A binder for this site on a putative bacterial esterase faces a mixed surface. Nonpolar side chains from a helix and a neighbouring strand lie among charged residues and exposed backbone, so covering the greasy part also means accommodating the polar groups around it.

Target sequence: MGHIGIEFIEKGSDFLRATLPVDQRTVQPMGILHGGASVVLAETLGSVASHLAIDDTHYAVGLEINANHIKSAREGLVTGMVTTVHLGKRTHVWDISIRNGKNQLICVSRLTMAILVVS

Starting nanobody (VHH): DVQLVESGGGLVQPGGSLRLSCAASGFTASIKAMGWFRQAPGKEREFIGAILNIGGATYYEVSEKGRFTISRDNSKNTLYLQMNSLRPEDTAVYYCAASYRVSLGTRYPYWGQGTLVTVSS

The predicted pose of the binder on its target:
Amino acid sequence: MGHIGIEFIEKGSDFLRATLPVDQRTVQPMGILHGGASVVLAETLGSVASHLAIDDTHYAVGLEINANHIKSAREGLVTGMVTTVHLGKRTHVWDISIRNGKNQLICVSRLTMAILVVS
Amino acid sequence: DVQLVESGGGLVQPGGSLRLSCAASGFTASIKAMGWFRQAPGKEREFIGAILNIGGATYYEVSEKGRFTISRDNSKNTLYLQMNSLRPEDTAVYYCAASYRVSLGTRYPYWGQGTLVTVSS
């Protein structure tokens, strides 16, 4: 998957925010944000969050992601926010919400990352 | 390890545009982040922005949003910095940096030698 315009806009001690444009790269043929694009945003948020939380003796890989698509989006930006559910030694669990410019929920997602030792 | 070589610097007039390139070679397969920094004479090095391997996501220092765009050509292992609406205060040596860890603005262990950009009438 090529660049679809994900941009991190804010990082805090226990959250990250990133945007995804709703445009020709991310919409389905009917002009609605593709659900798969929302999942890419969610996985990107959680993957980056895990990698920021670990040191260079470890790395993170995606293990499982689920998503529920709620409202549609046709234009502008959607904003994802990732927050911590669990930071274990071998697993991280992340909660992601994605909202449109009217703060309406577009997608909710949970991501599990496996934490592995760098060989 | 990875080697980085910047190019594209030079003299440009205020209001002009310039595209910098950073060619990565050596051990490039595991790069997780590439970024651009700059250092003006007598000032500390400052972060401009980065692109991550994960999702192709970008992150920019707030003061540079809108004028500078970072992109990457994975087929050529080349990072780009497009600079528009250049001002004299953009005069600096511009550095490409890389990390095998996910990094947003810190902890870049690998650096190029830099390319000089001069913005002057």
């Amino acid at each position: 998957m090529g660049h679809i315009g994900i941009e991190f806009i804010e990082k805090g001690s226990d959250f990250l925010r990133a945007t995804l444009p709703v445009d020709q790269r991310t919409v389905q043929p009917m002009g609605i944000l593709h659900g798969g694009a929302s999942v890419v945003l969610a996985e990107t948020l959680g993957s980056v969050a895990s990698h920021l939380a670990i040191d260079d003796t470890h790395y993170a890989v995606g293990l499982e992601i689920n998503a529920n698509h709620i409202k549609s989006a046709r234009e502008g930006l959607v904003t994802g926010m990732v927050t911590t559910v669990h930071l274990g030694k071998r697993t991280h669990v992340w909660d992601i919400s994605i909202r449109n410019g009217k703060n309406q929920l577009i997608c909710v997602s949970r991501l599990t990352m496996a934490i592995l030792v760098v060989s | 390890d990875v080697q980085l070589v910047e190019s594209g610097g030079g003299l440009v007039q205020p209001g002009g545009s310039l595209r910098l390139s950073c060619a990565a070679s050596g051990f490039t397969a595991s790069i997780k982040a590439m970024g651009w920094f700059r250092q003006a004479p007598g000032k500390e090095r400052e972060f401009i922005g980065a692109i991550l391997n994960i999702g192709g996501a970008t992150y920019y220092e707030v003061s540079e949003k809108g004028r500078f765009t970072i992109s990457r050509d994975n087929s050529k292992n080349t990072l780009y910095l497009q600079m528009n609406s250049l001002r004299p205060e953009d005069t600096a040596v511009y550095y490409c940096a890389a990390s095998y860890r996910v990094s947003l603005g810190t902890r870049y262990p690998y650096w190029g030698q830099g390319t000089l950009v001069t913005v002057s009438s």

Numbering runs sequentially along each chain and follows no antibody scheme. Nothing here is measured: the structures and the effects on binding are a prediction model's presumably reasonable guesses.

## Trial 1: I54F+A57I

I54F+A57I, in CDR2, comes out far behind the starting design in the prediction. Binder F54 keeps target S47 and V48 but trades T44 for H51, while binder I57 adds target T44 to I6 and F8. Binder Y59 gains target I9, E10 and K11, but binder T58 loses its backbone hydrogen bond to target I6. The combined bulk may push CDR2 out of position.

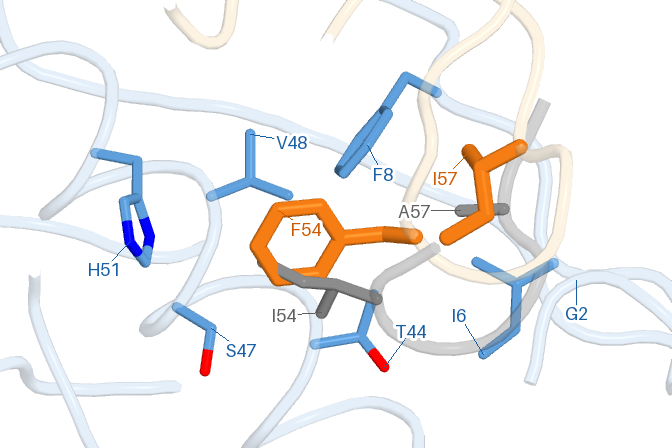
I54F+A57I near target I6, F8, T44, S47, V48 and H51, with old side chains gray, new ones orange and target residues blue. Each close-up shows one of several predicted models, with close polar atoms joined by dashes; the text follows the consensus of the predictions, so the two can differ.

## Trial 2: K32A

K32A, in CDR1, brings a predicted gain and becomes the current lead. Neither lysine nor alanine makes a steady contact with the target, so the contacts do not explain the result.

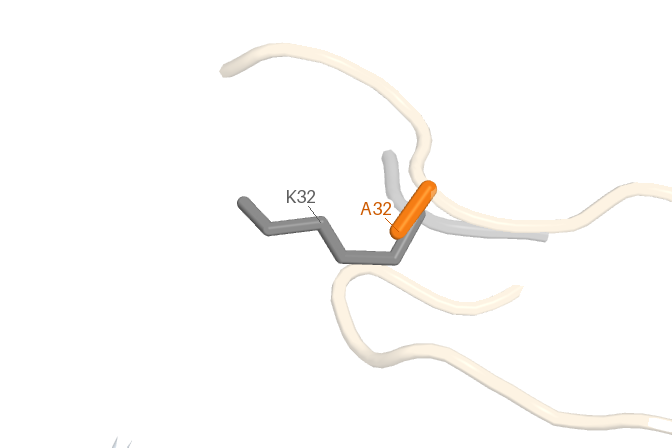
K32A, with no target residue close enough to draw.

## Trial 3: A57V

A57V, in CDR2, gives a large predicted loss against the current lead. Alanine rests against target I6 and F8; valine keeps these and adds E7. The space beside this strand probably suits little more than a methyl group.

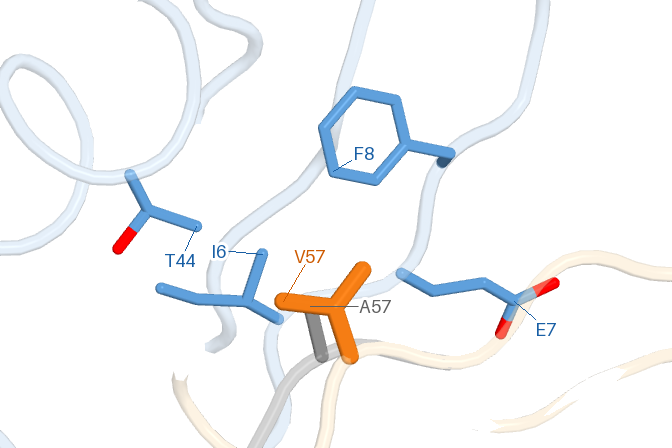
A57V with target I6, E7, F8 and T44.

## Trial 4: T58F+V102S

T58F+V102S falls far behind in the prediction. In the current lead, T58 of CDR2 forms backbone hydrogen bonds with target I6 and F8, and V102 of CDR3 lies against target V48 and H51. The variant cannot be placed reliably, so its contacts are unknown and neither replacement can be singled out.

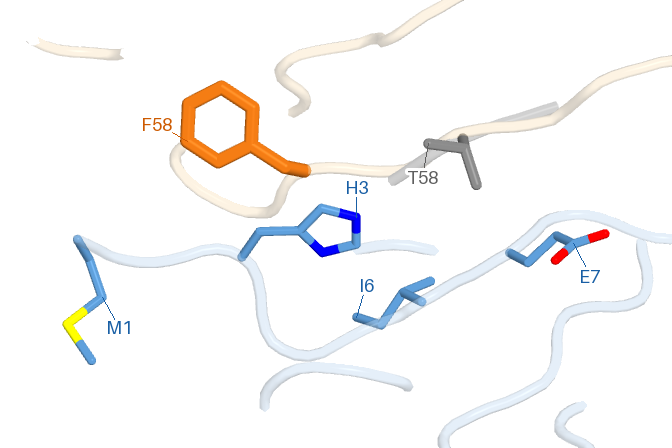
T58F laid onto the earlier design's pose, with target M1, H3, I6 and E7.

## Trial 5: A57N+T58Y

A57N+T58Y produces a large predicted loss, and the model finds no convincing placement. Both original residues meet target I6 and F8. A polar amide beside these nonpolar side chains, a large ring at the backbone pairing, or both may be responsible.

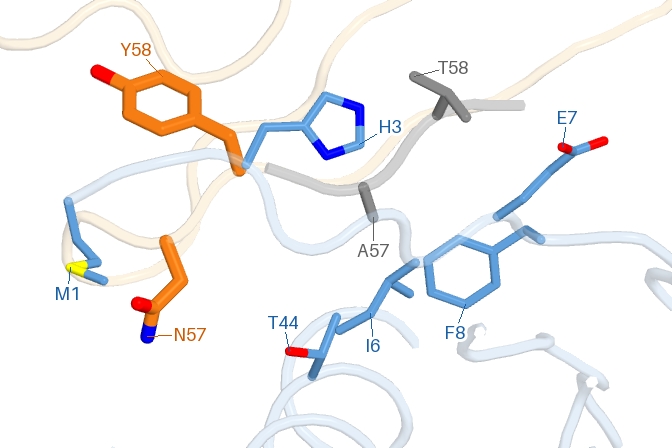
A57N+T58Y superimposed on the earlier design's pose, near target I6, E7, F8 and T44.

## Trial 6: N53S

N53S, in CDR2, comes out about level in the prediction and is not carried forward. Neither side chain touches the target consistently, which fits the lack of change.

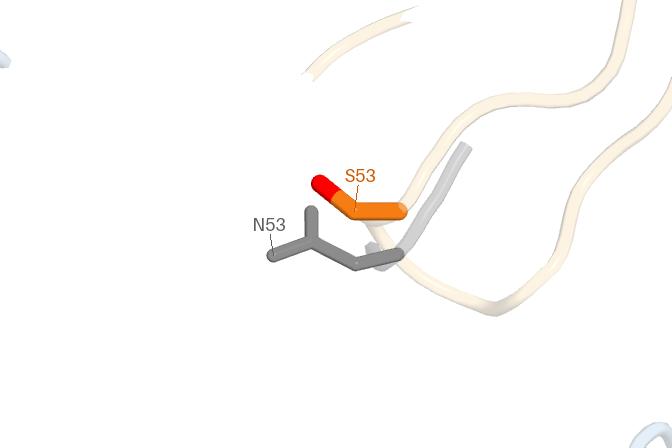
N53S, with no target residue within drawing range.

## Trial 7: G55D

G55D, in CDR2, comes out behind in the prediction. Glycine only grazes target I6 and T44, whereas aspartate forms a hydrogen bond to T44. That bond may not repay the cost of partly burying a charge or giving up glycine's backbone freedom.

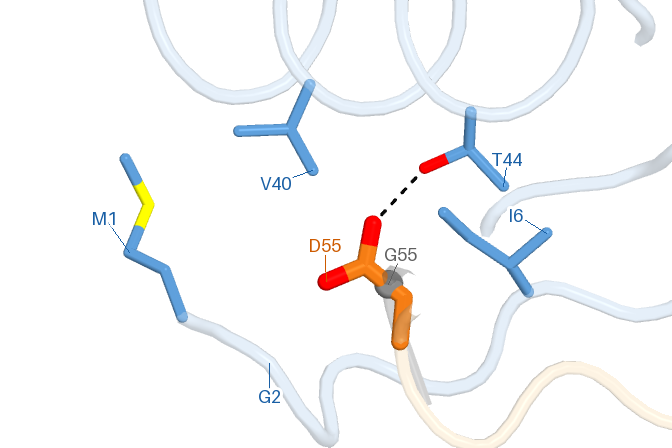
G55D with target I6, V40 and T44.

## Trial 8: R107D

R107D, in CDR3, comes out ahead in the prediction and joins K32A in the current lead. Arginine brushes target L52, and aspartate has no lasting contact. Elsewhere, binder L52 gains packing against target F8, and binder L104 against target F8 and L16. The charge reversal may act indirectly, letting these leucines settle onto the nonpolar patch.

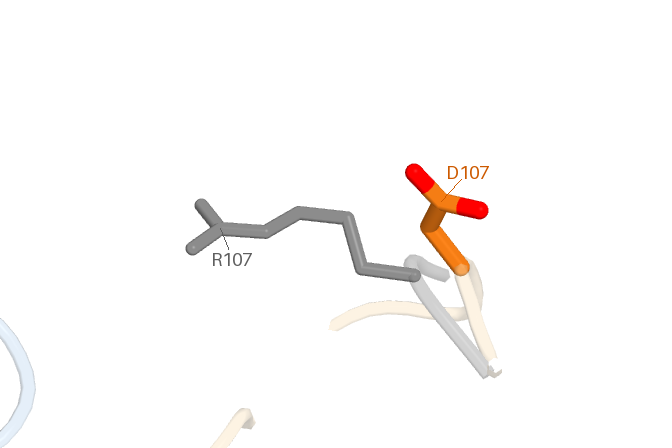
R107D, with the old binder laid onto the new pose and no target residue near enough to draw.

## Trial 9: G56Q+R101Y

G56Q+R101Y brings a large predicted loss. In CDR2, glycine's faint contact with target H3 and I6 gives way to packing and a backbone hydrogen bond with H3. In CDR3, tyrosine still touches target D56 but cannot form arginine's salt bridge. Binder L52 and L104 both leave target F8, and the latter also leaves target L16. These losses may outweigh new contacts with target K11 and L52.

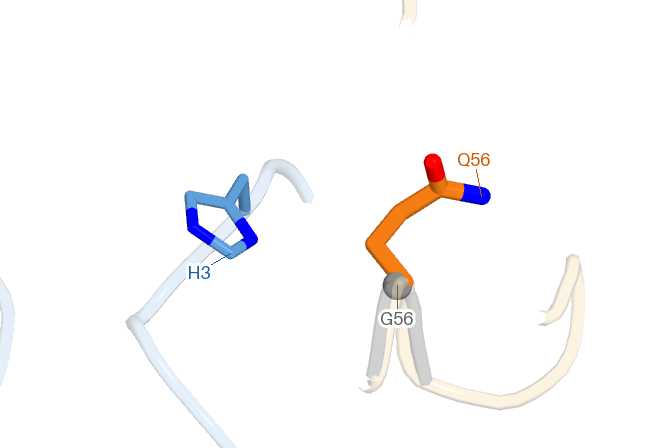
G56Q beside target H3.

## Trial 10: T58Y+R101T

T58Y+R101T ends far behind in the prediction, without a dependable pose. The original residues pair with the backbone of target I6 and F8 and form the salt bridge to target D56. Every variant with an aromatic residue at binder position 58 so far lacks a reliable placement, which casts suspicion on the ring, although each carries a second replacement.

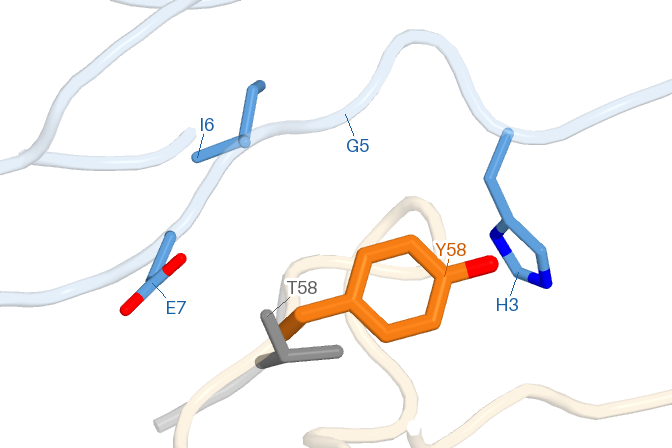
T58Y laid onto the earlier design's pose, with target H3, G5, I6 and E7.

## Trial 11: L52Y

L52Y, in the binder's CDR2, causes a large predicted loss. Leucine spans target F8 on the strand and V48 on the helix, while tyrosine keeps only F8. Binder L104 also loses target V48, though binder R101 gains a hydrogen bond to the backbone of target I54. A flat ring with a polar tip seems to fit this gap poorly.

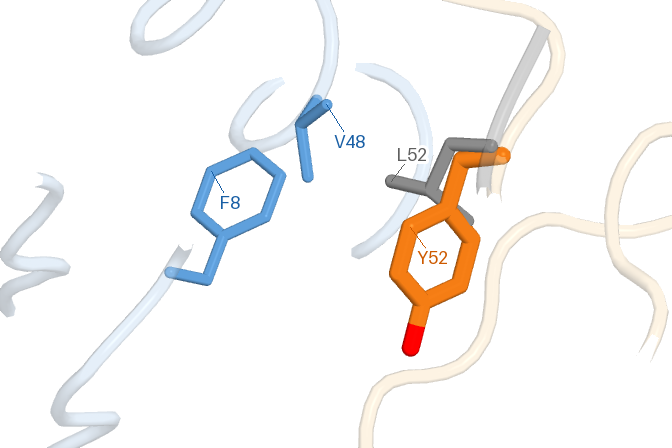
Binder L52Y with target F8 and V48.

## Trial 12: T58V

T58V, in CDR2, results in a predicted loss. Valine preserves the backbone bonds to target I6 and F8 and adds contact with E7. Binder Y59 and R101 gain contacts too, but binder L52 loses target F8, and binder L104 loses target L16 and V48. Since valine and threonine are similar in shape, the hydroxyl may help to position the binder.

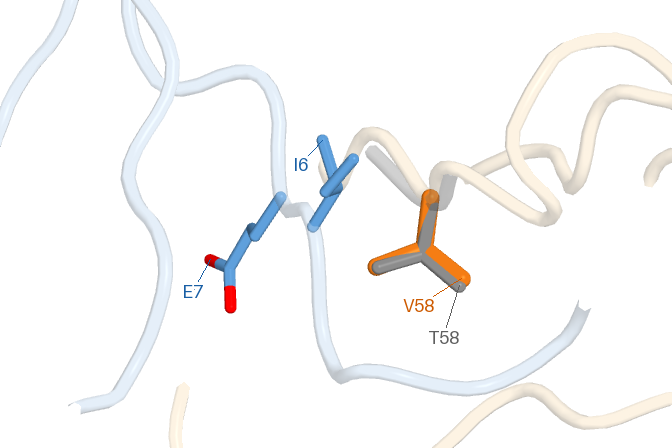
T58V beside target I6 and E7.

## Trial 13: V102M+S103R

V102M+S103R, in CDR3, comes out far behind in the prediction. Methionine extends valine's contact with target H51 to V48 and L52, while arginine, like serine, only skims target L52. Binder L104 loses target F8, L16 and V48, suggesting that the larger neighbours displace it.

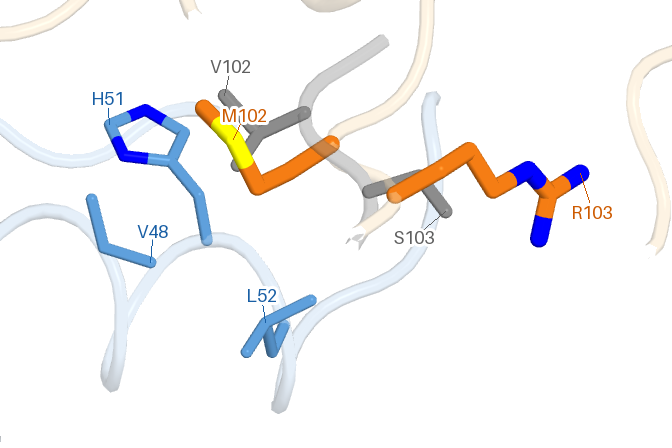
V102M+S103R with target V48, H51 and L52.

## Trial 14: G55T+S103Y

G55T+S103Y leads to a large predicted loss. Threonine packs against and hydrogen bonds to target T44, which glycine hardly reaches; tyrosine stays as marginal to target L52 as serine. Binder I54 loses target H51, and binder L104 loses target F8 and L16. As with G55D, a new bond to target T44 accompanies a setback, though here either replacement could be the cause.

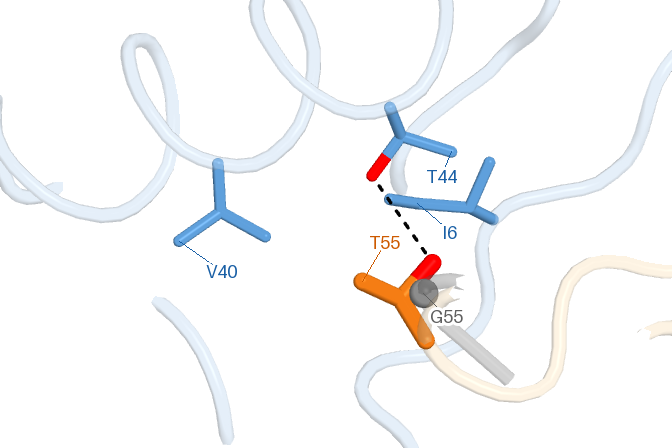
G55T with target I6, V40 and T44.

## Trial 15: R101K+S103T

R101K+S103T, in CDR3, yields a predicted gain, and both replacements enter the current lead. Lysine keeps the positive charge and the packing against target D56, but without arginine's salt bridge. Threonine, like serine, just grazes target L52. The contacts neither explain the gain nor show which replacement supplies it.

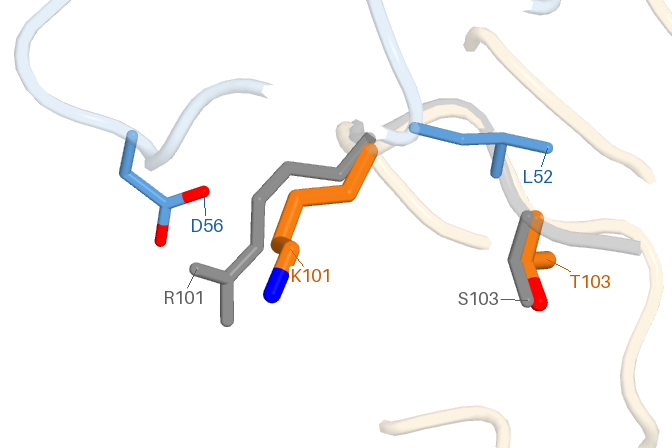
R101K+S103T with target L52 and D56.

## Trial 16: T58L+L104W

T58L+L104W lands far behind the current lead in the prediction. Binder L58 retains the backbone bonds to target I6 and F8 and adds E7, and binder Y59 gains target F8. In CDR3, tryptophan keeps leucine's contacts with target F8, K11, V48 and L52 but misses L16. The indole may be too broad for this spot, though losing threonine at binder position 58 could also contribute.

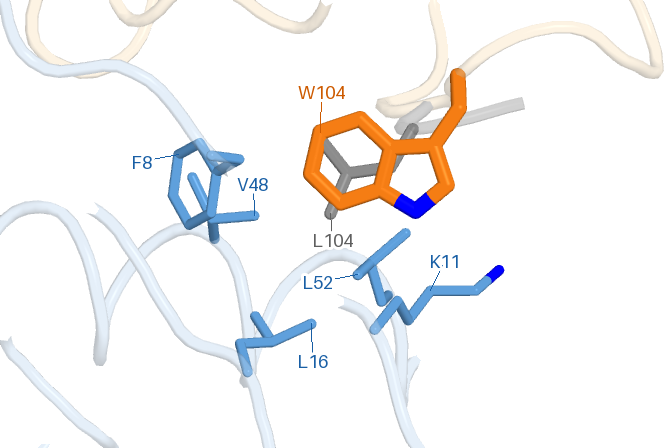
L104W among target F8, K11, L16, V48 and L52.

## The final design

The best design is that of trial 15, carrying K32A+R101K+S103T+R107D. It comes out far ahead of the start in the prediction, with a confidently modelled interface.

Final sequence: DVQLVESGGGLVQPGGSLRLSCAASGFTASIAAMGWFRQAPGKEREFIGAILNIGGATYYEVSEKGRFTISRDNSKNTLYLQMNSLRPEDTAVYYCAASYKVTLGTDYPYWGQGTLVTVSS

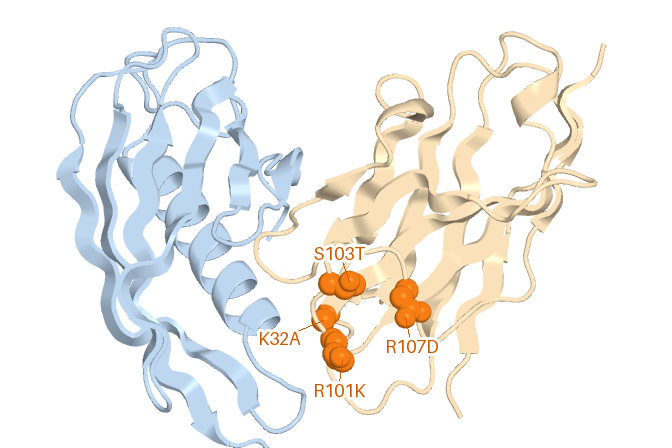
The whole final complex, with the target pale blue, the binder pale orange and side chains that differ from the start as orange spheres.

## What this target wants from a binder

The predictions favor aliphatic side chains on the nonpolar patch and backbone pairing along the strand. Binder L52 bridges target F8 and V48, and binder L104 sits among target F8, K11, L16, V48 and L52. Binder I54 covers target T44, S47, V48 and H51, with binder V102 also against that histidine. At target I6 and F8, the preferred binder residues are a small A57 and a backbone-paired T58.

Around this core, binder framework residues Y60 and K65 meet target E7 through packing and a salt bridge, and binder K101 places a positive side chain by target D56. The predictions also favor binder A32 and D107 over the original basic residues, though neither steadily touches the target.

They disfavor a larger side chain at binder position 57, tyrosine at 52, and replacing G55 or T58. Added contacts are a poor guide here: several variants gain them while loosening the packing of binder L52 or L104, and come out behind in the prediction.